Student: A lone tyrosine stands on a helix in this site, among histidines, isoleucines and charged side chains. The target is a bacterial protein known as Pathogenicity locus, and the binder is an antibody Fv.

Target sequence: MSKPVKHPLTIIPGVGKSIAQDLIHIGIHQVSDLSDKNPEELYQISNKYAGVIQDRCLLYVFRCAVYFAQTTQPQPELLKWWNWKD

Starting design: VH: EVQLVQSGAEVKKPGASVKVSCKASGYEFTFYLMHWVRQAPGQGLEWIGGIIPIFGSPKYRQKFQGRVTMTADTSTSTVYMELSSLRSEDTAVYYCARGRITASKPLSDDNAVVWGQGTLVTVSS VL: DVQVTQSPSSLSASVGDRVTITCRSSQSLLDGLGYNSLSWYLHKPGKAPQLLIYEASNRASGVPDRFSGSGSGTDFTLTISSLQPEDFATYYCMQSLNSIGTFGQGTKVEIK

In silico complex, binder last:
Amino acid sequence: MSKPVKHPLTIIPGVGKSIAQDLIHIGIHQVSDLSDKNPEELYQISNKYAGVIQDRCLLYVFRCAVYFAQTTQPQPELLKWWNWKD
Amino acid sequence: EVQLVQSGAEVKKPGASVKVSCKASGYEFTFYLMHWVRQAPGQGLEWIGGIIPIFGSPKYRQKFQGRVTMTADTSTSTVYMELSSLRSEDTAVYYCARGRITASKPLSDDNAVVWGQGTLVTVSS
Amino acid sequence: DVQVTQSPSSLSASVGDRVTITCRSSQSLLDGLGYNSLSWYLHKPGKAPQLLIYEASNRASGVPDRFSGSGSGTDFTLTISSLQPEDFATYYCMQSLNSIGTFGQGTKVEIK
Repeated sequence: MSKPVKHPLTIIPGVGKSIAQDLIHIGIHQVSDLSDKNPEELYQISNKYAGVIQDRCLLYVFRCAVYFAQTTQPQPELLKWWNWKD
Repeated sequence: EVQLVQSGAEVKKPGASVKVSCKASGYEFTFYLMHWVRQAPGQGLEWIGGIIPIFGSPKYRQKFQGRVTMTADTSTSTVYMELSSLRSEDTAVYYCARGRITASKPLSDDNAVVWGQGTLVTVSS
Repeated sequence: DVQVTQSPSSLSASVGDRVTITCRSSQSLLDGLGYNSLSWYLHKPGKAPQLLIYEASNRASGVPDRFSGSGSGTDFTLTISSLQPEDFATYYCMQSLNSIGTFGQGTKVEIK
């Protein structure tokens, strides 16, 4: 029997198993895939695939995730996804 | 309503290329995965690849890697699939299909895939 | 690419029978999140494929509970606990690891 290996996307703050699966379903398989993405577009695509307008906190997680992917030495306060709210 | 209209039938010789178009209407084209699937006479379905137009980064089955190119033109809401180095076993009906791909929160009963009408590609000497 | 192979290629059964279809993958479909990237589809001529089971064992919404999926890693099973007349169709497993799809060859279920 095999057990799952921790997925690279889950190193992103705020990205657990469920959100990592959502990202995989929309074509994001590794952290570097996020570096050229627009968080608003990620949120829109995710809503389309979910068939529902998801909680806006998901957009804040995506903003944080894109920043994480773009930044070699991220600032600790900007790794708190709730700091990316409107 | 969602409609996918494909280009007409093609007859090609071995070694040639074919480019099939799939024009979409009735939905937000840029956000949805477009699949290409073929069915050779008397055979089952064979997935070729897919593209999400907004990303423009297609994924292909390895069997076709190097011979297939998928592109999307958002100004015309059209996806193209080009298959090169054709062989007789590439004879099939080629379908574009817009379907729901797996998501963490799938819409409950969306079992529908919208298929294009199919494009017969015949490869013969 | 990951290959999937179904067994049997066709079968005949009576209404009320238990039907079992297997799908074997050339490599594990268990992703790094603990999900099996394996789905089961029902396909009737002239109709769009219908998703029955996703992630190996989850029924899609609206799918009757006589359909169930099981298995993990490389070996998967679709079970129809009591075959109904509307279940005459071709069934496909499909792997989608890393967003690369591969259909099985299909299993044609004929109702006697």

How do they meet?

Tutor: That tyrosine is Y49. Target residues go without a prefix, while H: and L: mark the binder's heavy and light chains, each numbered sequentially. The heavy chain covers the helix bearing I45, K48 and Y49, and the light chain lies against H7 and the helix running through K17, Q21 and I24. Every structure and outcome here is computed, and none is measured.

Student: The first step is H:Y32->N/L:G32->S. The tyrosine rests on K48, and the glycine shares a backbone hydrogen bond with H7. What happens?

Tutor: Predicted affinity is lower, so the start remains the incumbent, our best design so far. The variant has no reliable pose. Asparagine may cover the lysine's long stem less well, or serine may crowd the backbone near H7.

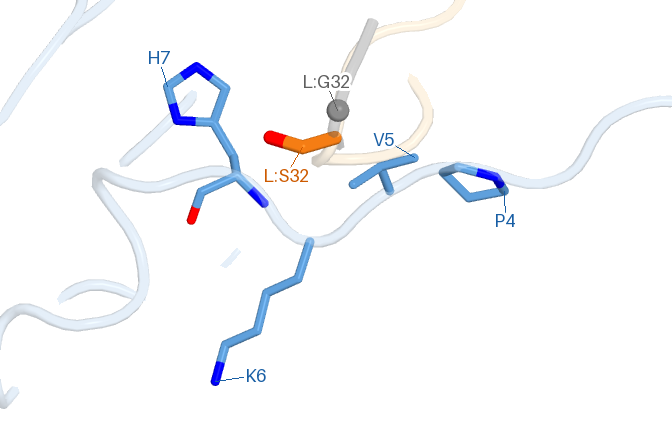
L:G32->S is shown near target V5, K6 and H7, with the old residue gray, the new one orange and the target blue. These views use one predicted model apiece and draw its polar contacts as dashes; a bond that most other predictions lack is treated as absent in the text.

Student: What about L:S28->R/L:S99->T? L:S28 has no steady partner, while L:S99 hydrogen-bonds to H29.

Tutor: The modelled interface deteriorates, and the binder's placement is uncertain. Threonine keeps the hydroxyl but adds a methyl branch, which might not fit beside H29. The arginine could equally be responsible.

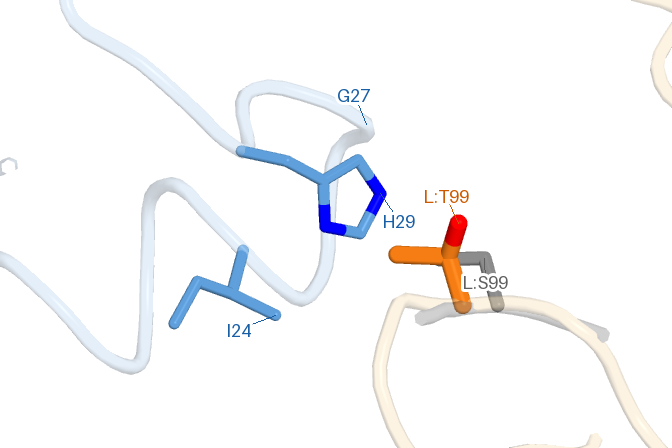
L:S99->T appears with target I24, G27 and H29.

Student: Next is L:S28->L/L:L33->W. The serine lacks a lasting contact, but L:L33 nestles among H7, K17, A20, Q21 and I24, and its backbone bonds to K17.

Tutor: This pair has lower predicted affinity and no trustworthy pose. Leucine fits over the small A20 and between its larger neighbours, a space probably too tight for tryptophan.

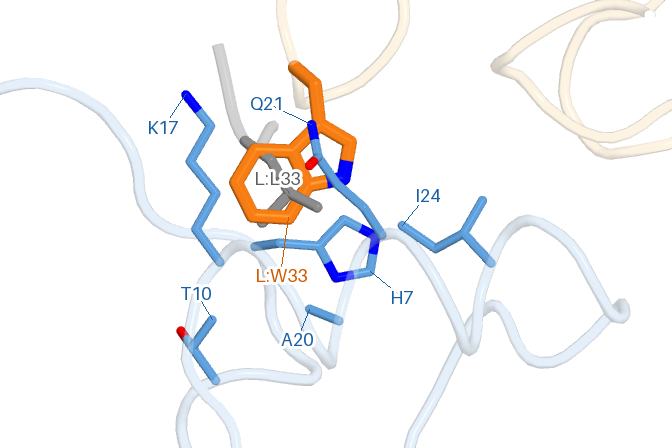
L:L33->W is drawn among target H7, K17, A20, Q21 and I24.

Student: H:F31->Y/L:L33->P changes that same leucine, along with a phenylalanine lying on Q44, I45 and K48. How does it fare?

Tutor: Predicted affinity is lower, with no dependable arrangement to inspect. Proline restricts the backbone and lacks leucine's reach, so it may distort CDR-L1, though its effect can't be separated from the tyrosine's.

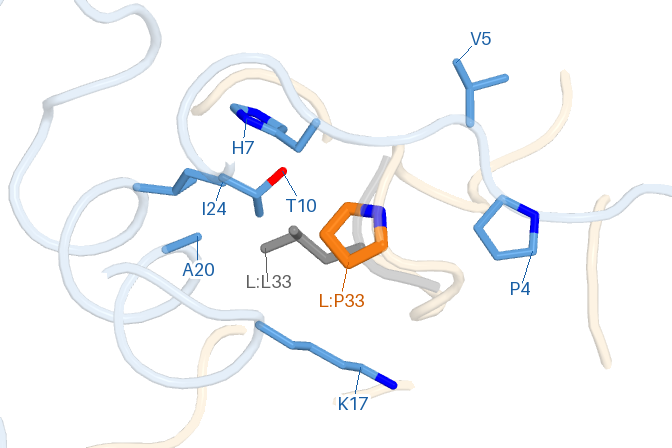
L:L33->P is shown with target H7, K17, A20 and I24.

Student: In CDR-H3 we have H:T102->G/H:A103->P. Both old residues only graze H25, and the alanine also brushes Y49.

Tutor: The modelled interface improves greatly, and this becomes the incumbent. The glycine has no steady contact, and the proline just skims I24, H25 and H29, but the whole binder shifts. H:S57 gains a hydrogen bond to K37, H:K59 forms a salt bridge with D33, and H:E28 settles against K48. Meanwhile H:Y32 leaves K48, and the hydrogen bonds from H:R100 to Y49 and L:G32 to H7 disappear. Flexible glycine beside rigid proline plausibly reshapes the loop so that other loops sit better.

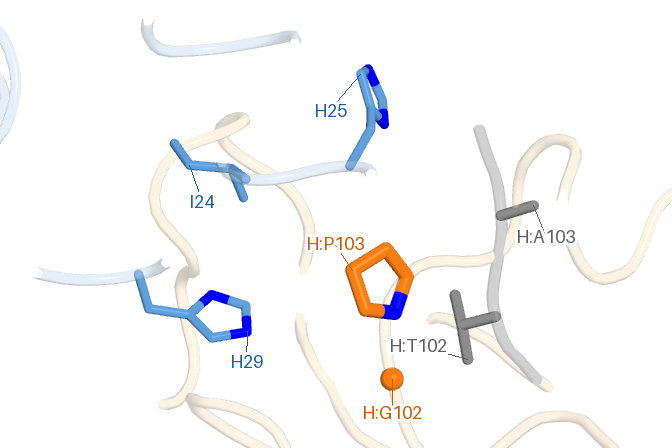
H:T102->G/H:A103->P appears beside target I24, H25 and H29.

Student: From there, what does H:F31->W/L:G32->Y do? The phenylalanine now covers I45 and K48, and the glycine lightly touches H7 and I24.

Tutor: Predicted affinity is far lower, and no convincing pose emerges. Both swaps add bulk close to the target, so either could push the surfaces apart.

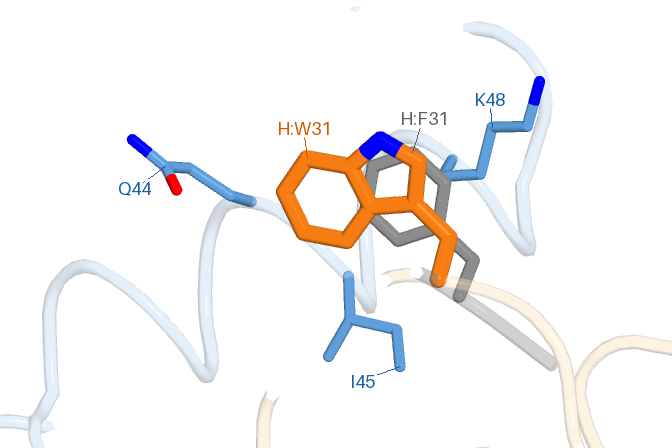
H:F31->W is drawn with target Q44, I45 and K48.

Student: Then H:F31->Y/L:N98->Q alters that ring on I45 and K48, plus an asparagine resting against H29.

Tutor: The modelled interface deteriorates sharply. In a shifted pose, the tyrosine lies on Q44, I45 and K48, while the glutamine both touches H29 and hydrogen-bonds to it. These reasonable-looking contacts don't explain the loss.

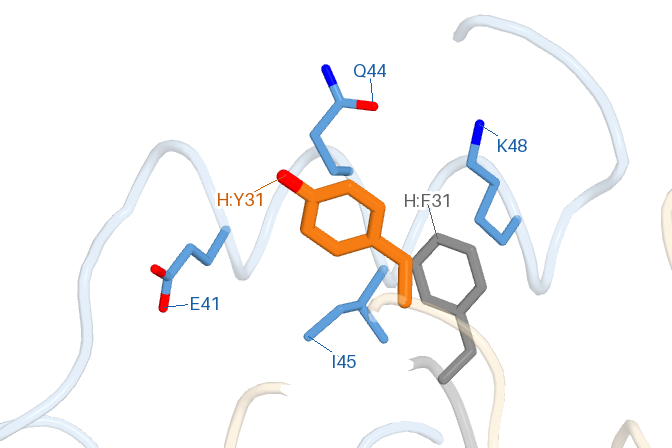
H:F31->Y is shown beside target E41, Q44, I45 and K48.

Student: And H:E28->T/L:N98->D? The glutamate leans on K48 and forms a salt bridge with it, and the asparagine sits against H29.

Tutor: That gives much lower predicted affinity and an unresolved pose. Short, neutral threonine cannot replace the salt bridge, and aspartate brings a charge that may be costly to bury. Either might account for it.

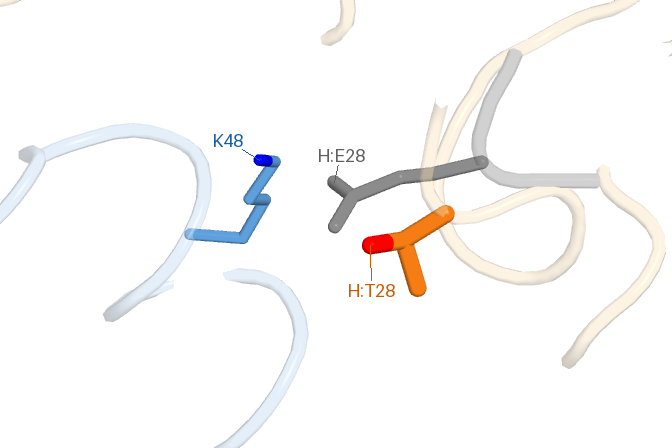
H:E28->T appears with target K48.

Student: The next step is H:T30->R/L:S99->G. The threonine has no regular partner, and the serine hydrogen-bonds to H29.

Tutor: Predicted affinity is higher, and both swaps join the incumbent. The arginine hydrogen-bonds to Q44, the glycine only grazes H29, and H:F55 picks up contact with E41. Arginine's reach may supply the gain, or glycine may let CDR-L3 sit more comfortably despite the lost bond.

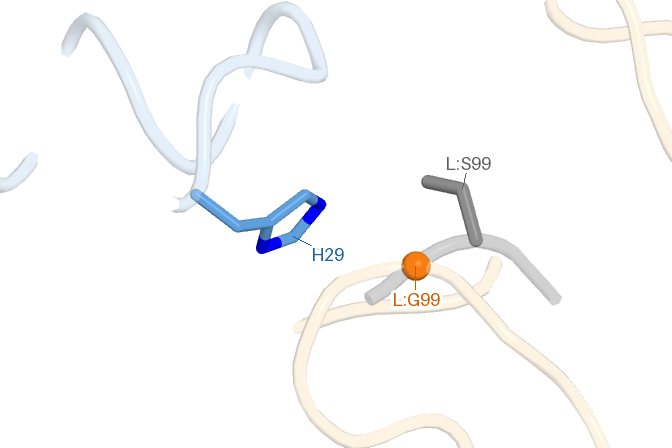
L:S99->G is drawn beside target H29.

Student: How about H:S104->Q/L:S37->W? The heavy-chain serine scarcely reaches H25, and the light-chain one makes no stable contact.

Tutor: The modelled interface improves, so this pair is carried forward too. The glutamine lies along H25 and hydrogen-bonds to it, the tryptophan covers I24 and H29, and the backbone of L:G99 now bonds to H29. Both larger side chains seem to fill space the serines leave empty, with an amide suiting the polar histidine and an indole suiting the partly greasy patch.

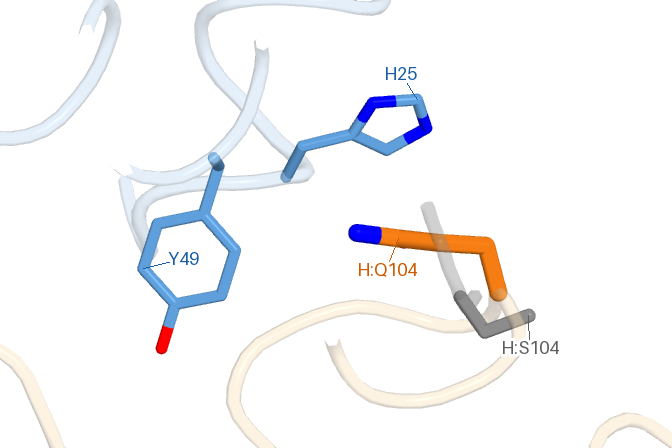
H:S104->Q is shown with target H25 and Y49.

Student: Now take H:I54->Q/L:L33->H. The isoleucine touches E41 and I45, and the leucine still sits among H7, K17, A20, Q21 and I24.

Tutor: Predicted affinity is far lower, with no credible placement. Both swaps put polar groups where hydrocarbon meets a target isoleucine, so they probably give up water without finding good partners.

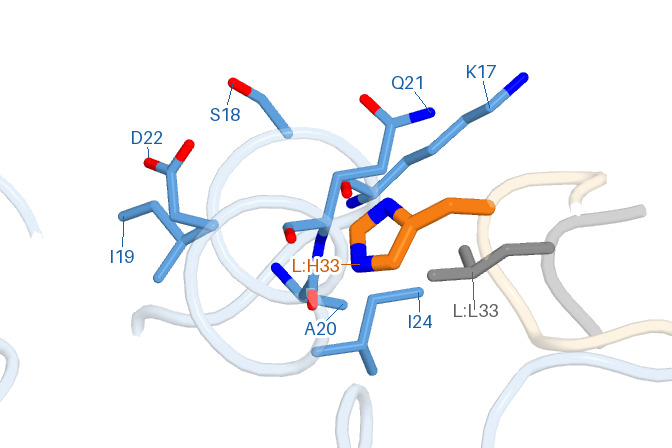
L:L33->H appears near target K17, A20, Q21 and I24.

Student: What of H:F55->S/L:G99->I? The ring spans K37, E41, L42 and I45, and the glycine has its backbone bond to H29.

Tutor: Here the modelled interface deteriorates badly, and the pose is uncertain. Serine likely leaves the hydrophobic patch at L42 and I45 uncovered. Isoleucine, like threonine earlier, may be too bulky beside H29.

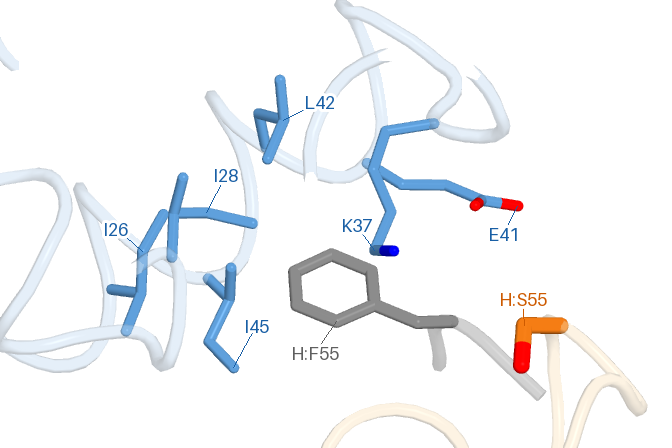
H:F55->S is drawn among target K37, E41, L42 and I45.

Student: H:I54->N/H:K59->N falls within CDR-H2. The isoleucine rests on E41 and I45, and the lysine pairs with D33.

Tutor: Much lower predicted affinity follows, without a settled pose. Asparagine cannot keep the salt bridge, and like glutamine it is probably too polar for the spot on I45. Their shares of the loss are unknown.

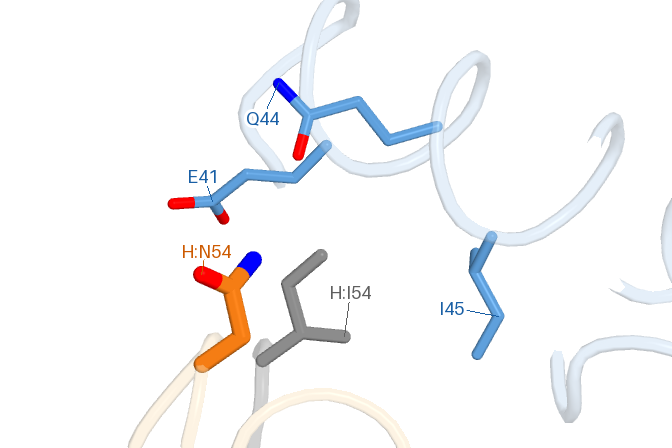
H:I54->N is shown beside target E41, Q44 and I45.

Student: In L:D31->L/L:N98->Q, the old aspartate lies against H7 and the old asparagine against H29. What is the result?

Tutor: The modelled interface deteriorates severely. The binder moves, placing the leucine on K48 and G51 and the glutamine faintly against Y49 and A50. H:F31 loses its backbone bond to Y49, and H:S57 its bonds to D36 and K37. The original polar pair may help keep the light chain in place.

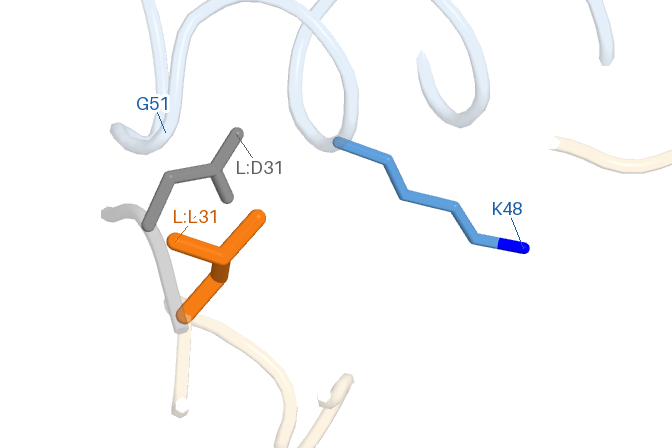
L:D31->L appears with target K48 and G51.

Student: Consider H:F31->L/H:I101->E. The phenylalanine covers Q44, I45 and K48 and bonds through its backbone to Y49. The isoleucine touches I26 and Y49.

Tutor: Predicted affinity is far lower, and the new contacts can't be read reliably. A charged glutamate is likely unwelcome against those largely nonpolar residues, and leucine lacks the ring's broad face.

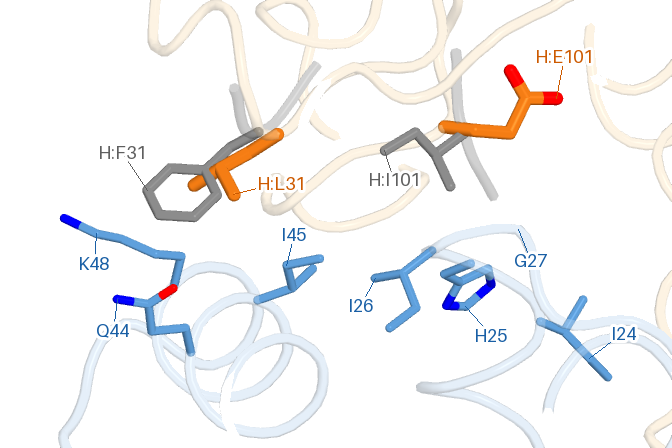
H:F31->L/H:I101->E is drawn with target I26, Q44, I45 and K48.

Student: What about H:Y32->T/H:I101->V? In this incumbent the tyrosine is back against K48, and the isoleucine meets I26 and Y49.

Tutor: The modelled interface deteriorates steeply, leaving no clear pose. Both replacements are smaller and may fall short of their partners. Valine stays hydrophobic, so length could matter there, unless losing the tyrosine explains it all.

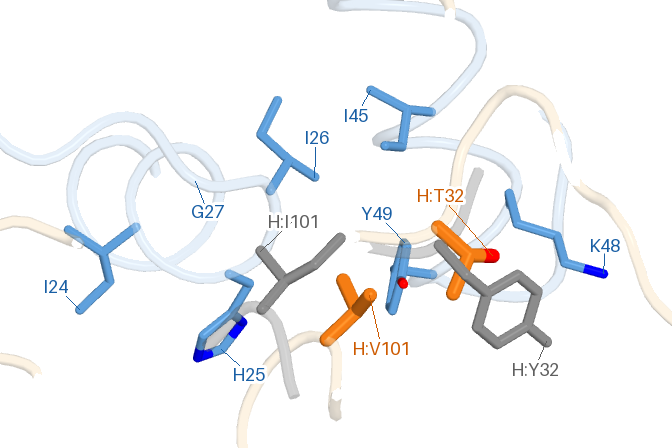
H:Y32->T/H:I101->V is shown near target I26, K48 and Y49.

Student: And H:I52->M/L:D31->Y? The isoleucine just brushes I26, G27 and I45, while the aspartate rests on H7.

Tutor: Predicted affinity is much lower. Methionine does settle on I26 and I45, the new tyrosine on H7 and P8, and L:Y35 on Q21. However, H:F55 comes off I45, H:I101 off I26 and H:P103 off I24. The new side chains appear to gain contact at the expense of established packing.

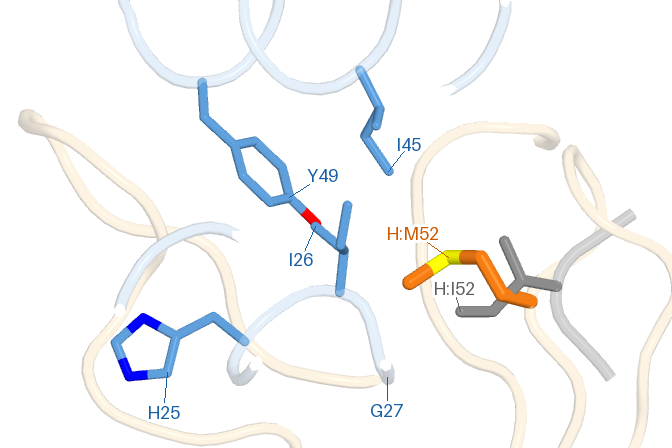
H:I52->M appears among target I26, G27, I45 and Y49.

Student: Which design ranks highest overall?

Tutor: It is the incumbent from the tenth step, carrying H:T30->R/H:T102->G/H:A103->P/H:S104->Q/L:S37->W/L:S99->G. Its predicted affinity is far higher than the start's, and its interface is modelled with confidence.

Final design: VH: EVQLVQSGAEVKKPGASVKVSCKASGYEFRFYLMHWVRQAPGQGLEWIGGIIPIFGSPKYRQKFQGRVTMTADTSTSTVYMELSSLRSEDTAVYYCARGRIGPQKPLSDDNAVVWGQGTLVTVSS VL: DVQVTQSPSSLSASVGDRVTITCRSSQSLLDGLGYNWLSWYLHKPGKAPQLLIYEASNRASGVPDRFSGSGSGTDFTLTISSLQPEDFATYYCMQSLNGIGTFGQGTKVEIK

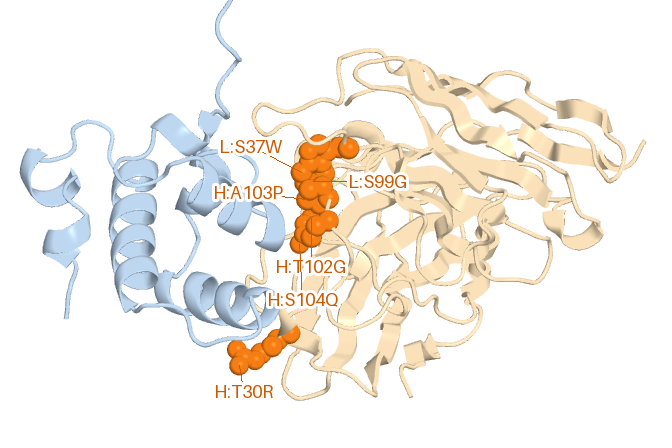
The final complex shows the target in pale blue and the binder in pale orange, with side chains that differ from the start as orange spheres.

Student: So what does this target want from a binder?

Tutor: The predictions favor closely fitted nonpolar side chains over its isoleucines. That means phenylalanines at H:31 and H:55 and isoleucine at H:54 around I45, H:I101 against I26 and Y49, and L:L33 and L:W37 on I24. Around these they favor complementary polar partners: H:E28 for K48, H:K59 for D33, H:R30 for Q44, H:S57 for D36 and K37, and H:Q104 and L:Y35 for H25. They also prefer H:G102 followed by H:P103, with L:D31 by H7, and L:N98 and tiny L:G99 by H29.

Since every swap comes paired with another, each single preference is an inference. Taken together, the predictions argue against making the nonpolar contacts polar, resizing side chains that already fit, or removing the salt bridges. They favor added size where a short side chain leaves room, provided it displaces none of its neighbours.